Designing a minibinder for a dipteran SCP2 domain-containing protein

Target, an SCP2 domain-containing protein from Diptera: MSLKSESVIERVRARLDKIDPANRQVTNVYKVKITVGGNVTKTWILDLKNVKLYEGDDSAECTLICDDQAFLDIADKKMEAKEAREKGLLSVEGEMDLAMKLVPYIATI

Starting minibinder: MSEEELRRLLYEAFRELFEEELRKSPRSEESKKEILKRVYRKAIERGVFGEGVFGIVYAPFLNGDYSDEKINRAYNVFKAAFEDVKREILGQ

Folding the sequences together gives this model.
Amino acid sequence: MSLKSESVIERVRARLDKIDPANRQVTNVYKVKITVGGNVTKTWILDLKNVKLYEGDDSAECTLICDDQAFLDIADKKMEAKEAREKGLLSVEGEMDLAMKLVPYIATI
Amino acid sequence: MSEEELRRLLYEAFRELFEEELRKSPRSEESKKEILKRVYRKAIERGVFGEGVFGIVYAPFLNGDYSDEKINRAYNVFKAAFEDVKREILGQ
Repeated sequence: MSLKSESVIERVRARLDKIDPANRQVTNVYKVKITVGGNVTKTWILDLKNVKLYEGDDSAECTLICDDQAFLDIADKKMEAKEAREKGLLSVEGEMDLAMKLVPYIATI
Repeated sequence: MSEEELRRLLYEAFRELFEEELRKSPRSEESKKEILKRVYRKAIERGVFGEGVFGIVYAPFLNGDYSDEKINRAYNVFKAAFEDVKREILGQ
């Protein structure tokens, strides 16, 4: 079953193909939980330590929880991240300051 | 936008936020360290959700360059600006 957010995941995968392995400051593991109707439907691990992106629910330092449609709308610049949060469509758990590094990868502000 | 411009804007934004939070706090009840922790948390939240200066200045600095190197530079400048403010306020 294909989610709207999967097109965004493929965009992220393309960015990972361009990462310079010598960039030692990008070593964190993130989790992205995609929700449909408020229910977590798919979970992705963005492992910047090993430069991997896969479906899974392994341990992570920072978790982004986002509605499926909202995830796409943010990536397409049709919705602001603050609007999504105000509507209850986006939240962040864990080490919040690590989310600062992730946001430019997923959403342009 | 240059890295120097980004650091200056963030420094001033942190200073303004600290002064705002200081005015809300009872003078004798909360230490400057406690206020600074709250300032950092609020600045991070605003940056993550694209609010105000903390969210806005990232986009002009990045200017379409979302490489790990550019993103890490922006993040390090954000932290450095906060550390500059913290050192000034705590007298270190």

Every structure and binding outcome here is a computed prediction, not a measurement.

Round 1. Binder loop residue E51 touches target K82 and forms a salt bridge with R85. Binder Y66, also in a loop, meets target T108, and D68 in helix 4 touches target V26 and hydrogen-bonds to Y105. How do E51→Y, Y66→I and D68→A fare against the starting design, the initial reference?

Prediction: They underperform in silico. No reliable bound structure emerges, so the loss of two acidic contacts and an aromatic ring is only a possible cause.

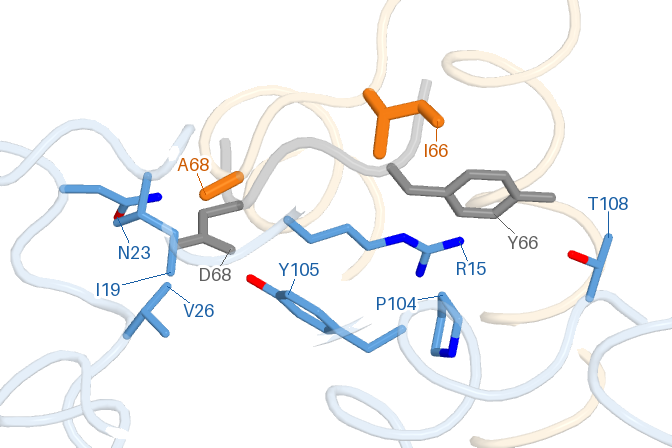
D68→A and Y66→I are overlaid on the reference pose near target V26, Y105 and T108, with old side chains gray, new ones orange and target residues blue. Dashes in these pictures mark polar contacts in a single prediction; the text goes by what most predictions agree on, which may be fewer bonds.

Round 2. Binder I44 in helix 2 rests against target M96, D97 and M100, while binder D68 contacts target V26 and Y105. What follows from I44→A with D68→E?

Prediction: The pair is predicted to weaken binding. One side chain shrinks and the other lengthens, but the complex is too uncertain to show which matters.

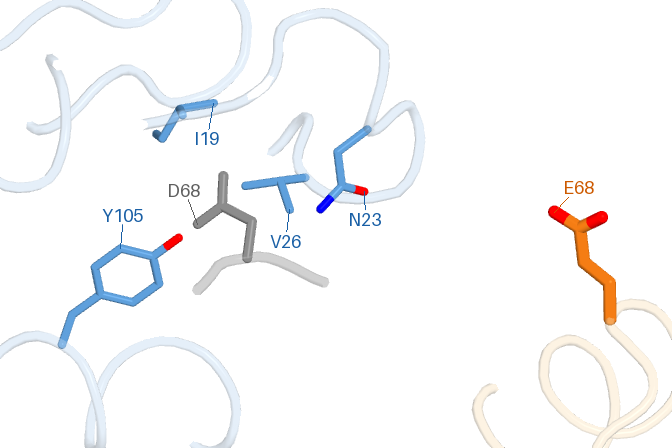
D68→E is overlaid on the reference pose near target V26 and Y105.

Round 3. Binder V48 in helix 2 sits against target M96, A99 and M100. Binder Y66 touches target T108, and N72 in helix 4 hydrogen-bonds to target K101. What do V48→W, Y66→W and N72→D do?

Prediction: The variant underperforms in silico and cannot be placed reliably on the target. Tryptophan may be too bulky for the valine's site, though no replacement is tested alone.

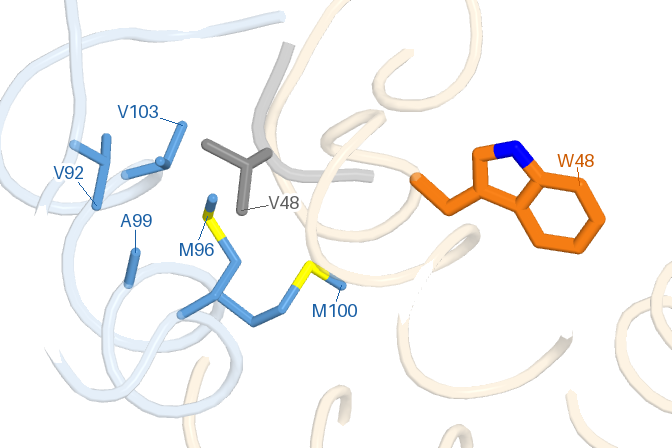
V48→W is overlaid on the reference pose among target M96, A99 and M100.

Round 4. Binder F49 in helix 2 lies against target A81, K82, R85 and L90, with a backbone hydrogen bond to K82. In helix 4, D68 contacts target V26 and Y105, while binder Y75 hydrogen-bonds to target D97 and touches M100 and K101. What happens with F49→E, D68→V and Y75→V?

Prediction: These replacements are predicted to weaken binding. The bound arrangement is unresolved, but removing two rings and two side-chain hydrogen bonds is plausibly costly.

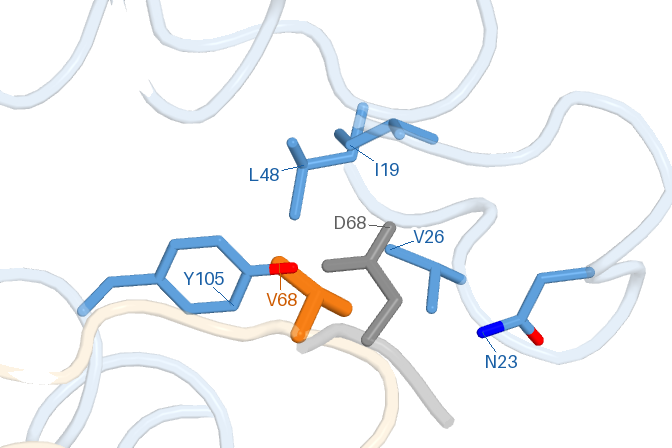
D68→V is overlaid on the reference pose near target V26 and Y105.

Round 5. Binder E45 in helix 2 grazes target M96, while L9 in helix 1 and N76 in helix 4 make no lasting contact. How do L9→E, E45→R and N76→R compare?

Prediction: Modelled binding is essentially unchanged, and the reference stays. Binder R45 leans on target M96 but nears the positive R85, so packing and repulsion may cancel. Binder E9 and R76 remain unengaged, and D68 leaves target V26.

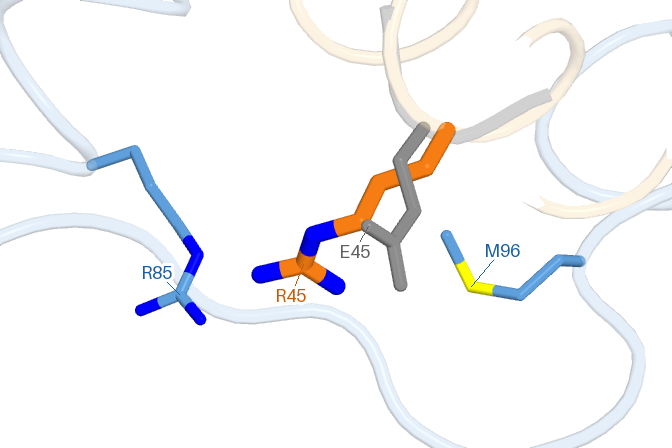
E45→R is shown beside target R85 and M96.

Round 6. Binder G47 in helix 2 only brushes target M100, and binder N72 hydrogen-bonds to target K101. What is the effect of G47→V with N72→D?

Prediction: The pair is predicted to strengthen binding and is carried into a new reference. V47 presses on target M100, while D72 trades the hydrogen bond for contact with target Q25. Binder Y66 gains target A107, though binder Y58 and D68 lose target M100 and V26, respectively. Valine plausibly supplies nonpolar surface that glycine lacks, but its share is not isolated.

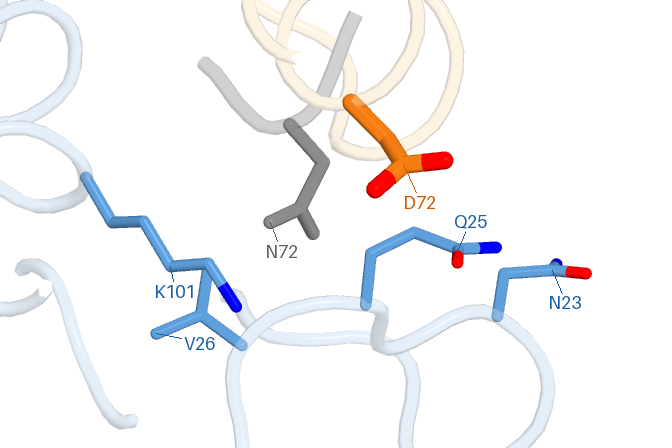
N72→D is shown with target Q25 and K101.

Round 7. Binder I44 touches target M96, D97 and M100. Its neighbor E45 now rests on target M96 and forms a salt bridge with R85. What comes of I44→A with E45→Q?

Prediction: This variant outperforms the reference in silico and takes its place. A44 keeps all three partners, and Q45 keeps only M96. Binder Y40 gains a hydrogen bond to target D97, and binder R41 one to the target's G94 backbone. A few contacts lapse, including binder F49's backbone bond. A smaller side chain may let helix 2 settle differently, though round 2 suggests any benefit depends on context.

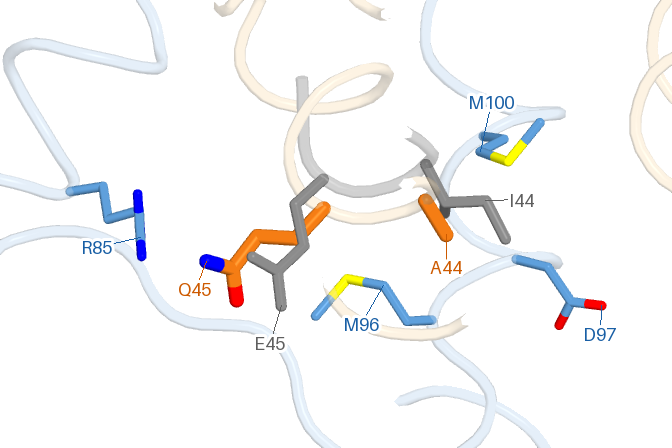
I44→A and E45→Q are shown against target R85, M96, D97 and M100.

Round 8. Binder F49 contacts target A81, K82, R85 and L90. In helix 4, D72 touches target Q25, and binder F78 touches target M100. How do F49→D, D72→I and F78→Y fare?

Prediction: They are predicted to weaken binding greatly. D49 loses target A81 and L90 and forms a salt bridge with R85, which binder E51 gives up. I72 touches target Q25 and V26, Y78 stays on target M100, and binder L62 leaves target P104. Putting a charge where a ring covered nonpolar surface is a likely cost.

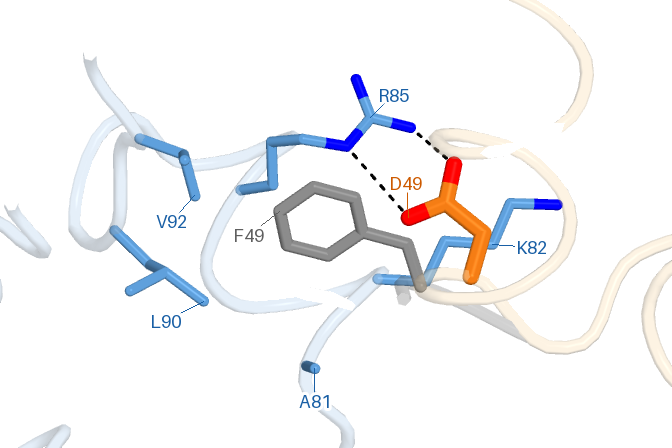
F49→D is shown among target A81, K82, R85 and L90.

Round 9. With binder F49 on that same patch and D72 against target Q25, what do F49→Y and D72→Y bring?

Prediction: The two tyrosines underperform in silico. Y49 keeps target A81, R85 and L90 and makes a backbone hydrogen bond with K82, while Y72 touches target Q25 and V26. However, binder R41, A44 and Y66 lose their links to target G94, D97 and P104, respectively. The extra bulk may shift the binder at the expense of distant contacts.

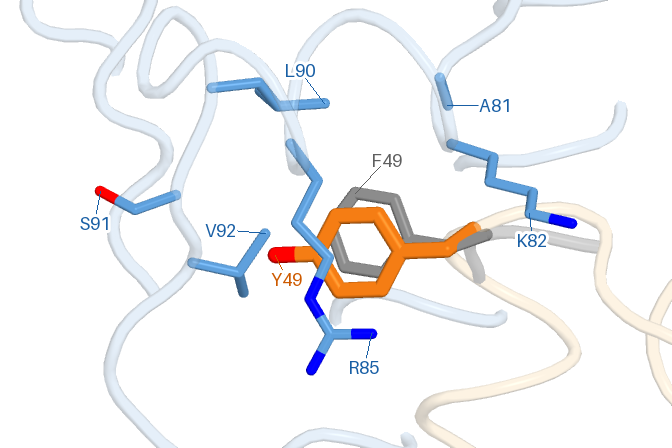
F49→Y is shown among target A81, K82, R85 and L90.

Round 10. Binder D68 now hydrogen-bonds to target Y105 and the backbone of Q25 and V26. Binder Y75 hydrogen-bonds to target D97 and touches K101. What results from D68→F with Y75→H?

Prediction: Together they are predicted to weaken binding. F68 lies against target Q25 and Y105, and H75 against target D97, M100 and K101, but neither keeps its hydrogen bonds. Packing alone seems a poor substitute at these polar sites.

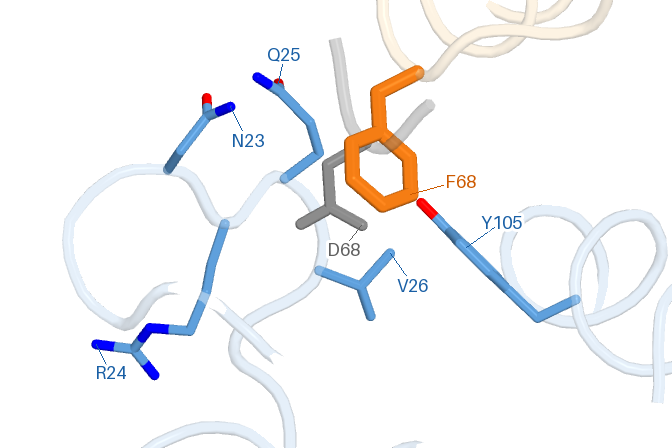
D68→F is shown near target Q25, V26 and Y105.

Round 11. Binder R41 in helix 2 hydrogen-bonds to the target's G94 backbone and touches M96. F54 and A59 in binder helix 3 have no consistent target partner. What about R41→S, F54→P and A59→Y?

Prediction: In silico, the trio underperforms. S41 merely skims target M96, Y59 grazes target V103 and P104, and P54 stays unengaged. Serine is probably too short to reach G94, and proline may also disturb its helix.

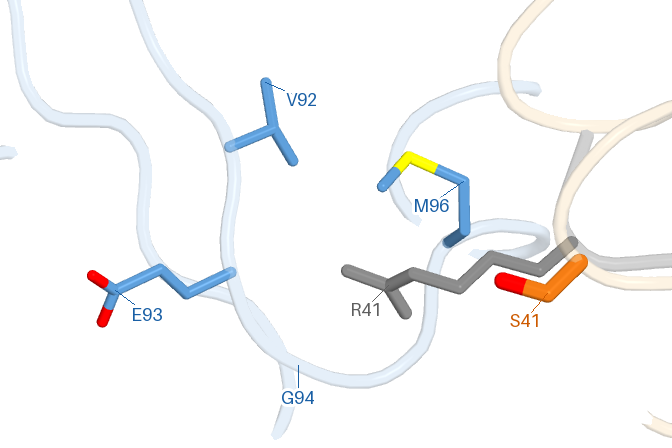
R41→S is shown near target G94 and M96.

Round 12. Binder loop residue G50 has no lasting contact. Binder D68 hydrogen-bonds to target Q25, V26 and Y105, and binder D72 touches Q25. How do G50→D, D68→E and D72→N compare?

Prediction: They outperform the reference in silico by a wide margin, and all three are carried forward. E68 keeps the backbone bonds, touches target Y105 without the hydrogen bond, and adds a salt bridge to target R24. N72 hydrogen-bonds to target Q25, and D50 finds no steady partner. Glutamate's reach and asparagine's donor group may both help. Since round 2 also had A44, E68 and N72, the residues at 45, 47 or 50 evidently matter too.

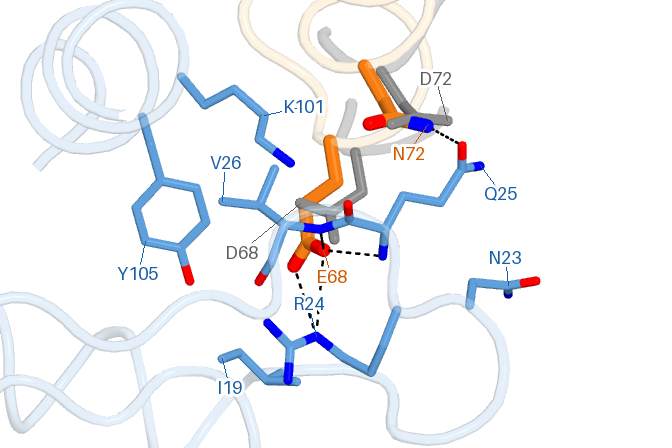
D68→E and D72→N are shown with target R24, Q25, V26 and Y105.

Round 13. Binder Y58 in helix 3 touches target M100 in this reference, and loop residue Y66 covers target P104, A107 and T108. What do Y58→R and Y66→F do?

Prediction: They are predicted to weaken binding sharply, and no dependable complex emerges. A charge beside methionine or the missing hydroxyl at 66 could be responsible, but no contacts are available to decide.

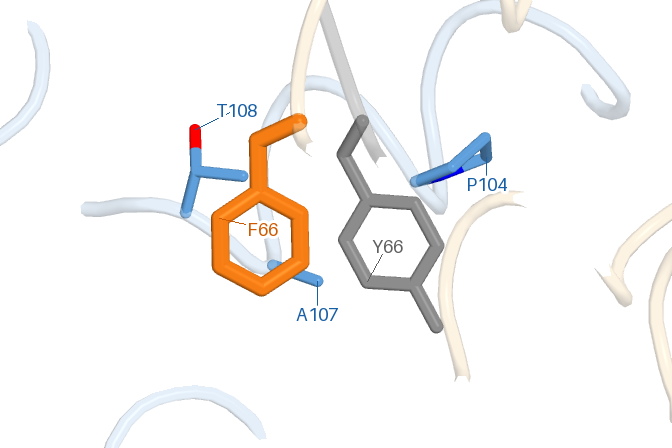
Y66→F is overlaid on the reference pose near target P104, A107 and T108.

Round 14. Binder Q45 rests on target M96, binder N72 hydrogen-bonds to target Q25, and binder N76 is unengaged. What follows from Q45→R, N72→D and N76→Q?

Prediction: The combination underperforms in silico. R45 keeps target M96 but approaches the like-charged R85. D72 swaps its hydrogen bond for a salt bridge to target K101, Q76 remains unengaged, and binder I71 loses target V26. The new bridge apparently fails to offset the repulsion and lost contacts.

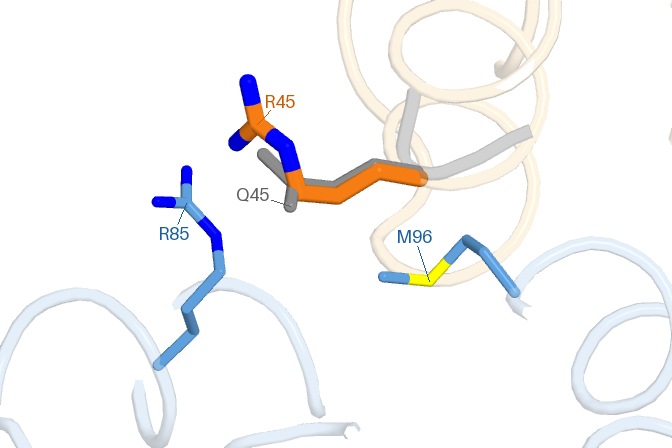
Q45→R is shown beside target R85 and M96.

Round 15. Binder Q45 touches target M96, while binder Y75 hydrogen-bonds to target D97 and lies against K101. How does Q45→S with Y75→F fare?

Prediction: This pair is predicted to weaken binding. S45 still meets target M96. F75 keeps its packing and adds target M100, but has no hydroxyl to offer D97. That loss may contribute, as may binder E68 and I71 parting from target Y105 and V26, respectively.

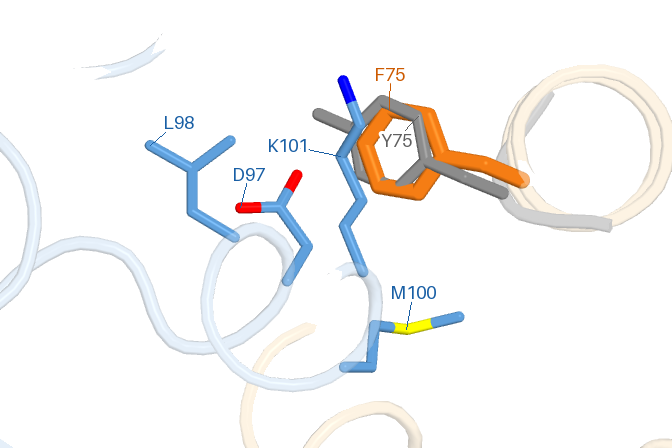
Y75→F is shown with target D97, M100 and K101.

Round 16. Along binder helix 2, R41 contacts target G94 and M96, V47 meets target M100, and F49 covers target A81, K82, R85 and L90. What happens with R41→D, V47→W and F49→W?

Prediction: The variant underperforms heavily in silico. D41 disengages, W47 stays on target M100, and W49 exchanges target K82 for V92. Binder A44 and Y58 both lose target M100. Crowding by the large rings and the lost bond to G94 are plausible causes.

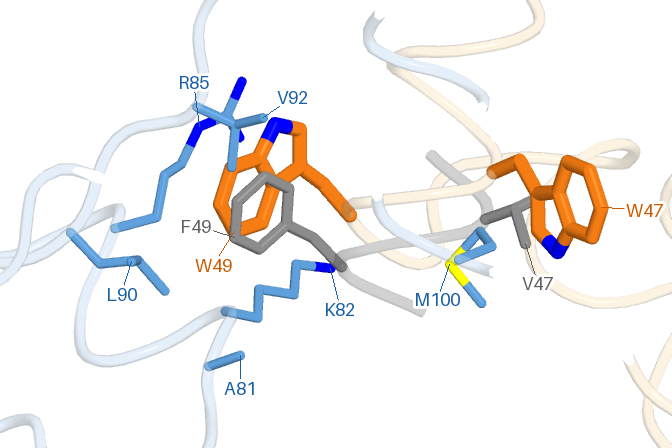
F49→W and V47→W are shown with target A81, R85, L90, V92 and M100.

The best design in silico comes from round 12. It carries I44→A, E45→Q, G47→V, G50→D and D68→E, far outperforms the start, and has a confidently modelled interface.

Final minibinder: MSEEELRRLLYEAFRELFEEELRKSPRSEESKKEILKRVYRKAAQRVVFDEGVFGIVYAPFLNGDYSEEKINRAYNVFKAAFEDVKREILGQ

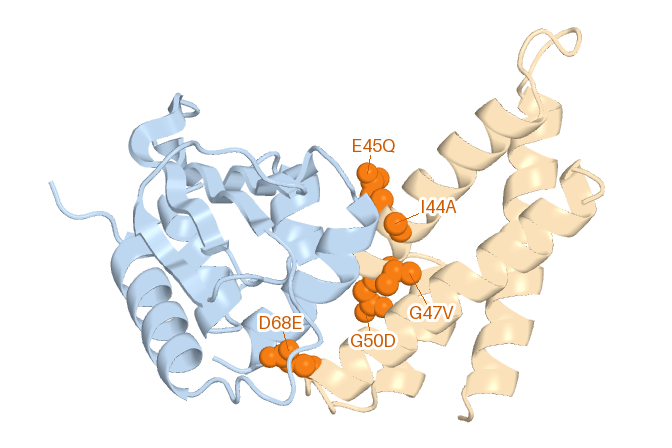
The whole final complex is shown with the target pale blue, the binder pale orange and side chains that differ from the start as orange spheres.

The predictions favor compact nonpolar side chains at binder positions 44, 47 and 48 around target M96, A99 and M100, neutral glutamine at 45, and phenylalanine at 49 against target A81 and L90. Binder Y58 and F78 also flank target M100, while binder L62, Y66 and I71 cover the surface around target P104. The favored polar pairs, binder first, are Y40 and Y75 with D97, R41 with the G94 backbone, E51 with R85, N72 with Q25, and E68 with R24 and the backbone of Q25 and V26.

Because replacements come in groups, each preference is an inference. With that caution, the predictions argue against acids or larger rings at binder position 49, tryptophan at 47 or 48, arginine at 58 or in place of Q45, and side chains that give up the hydrogen bonds at 41, 68 or 75.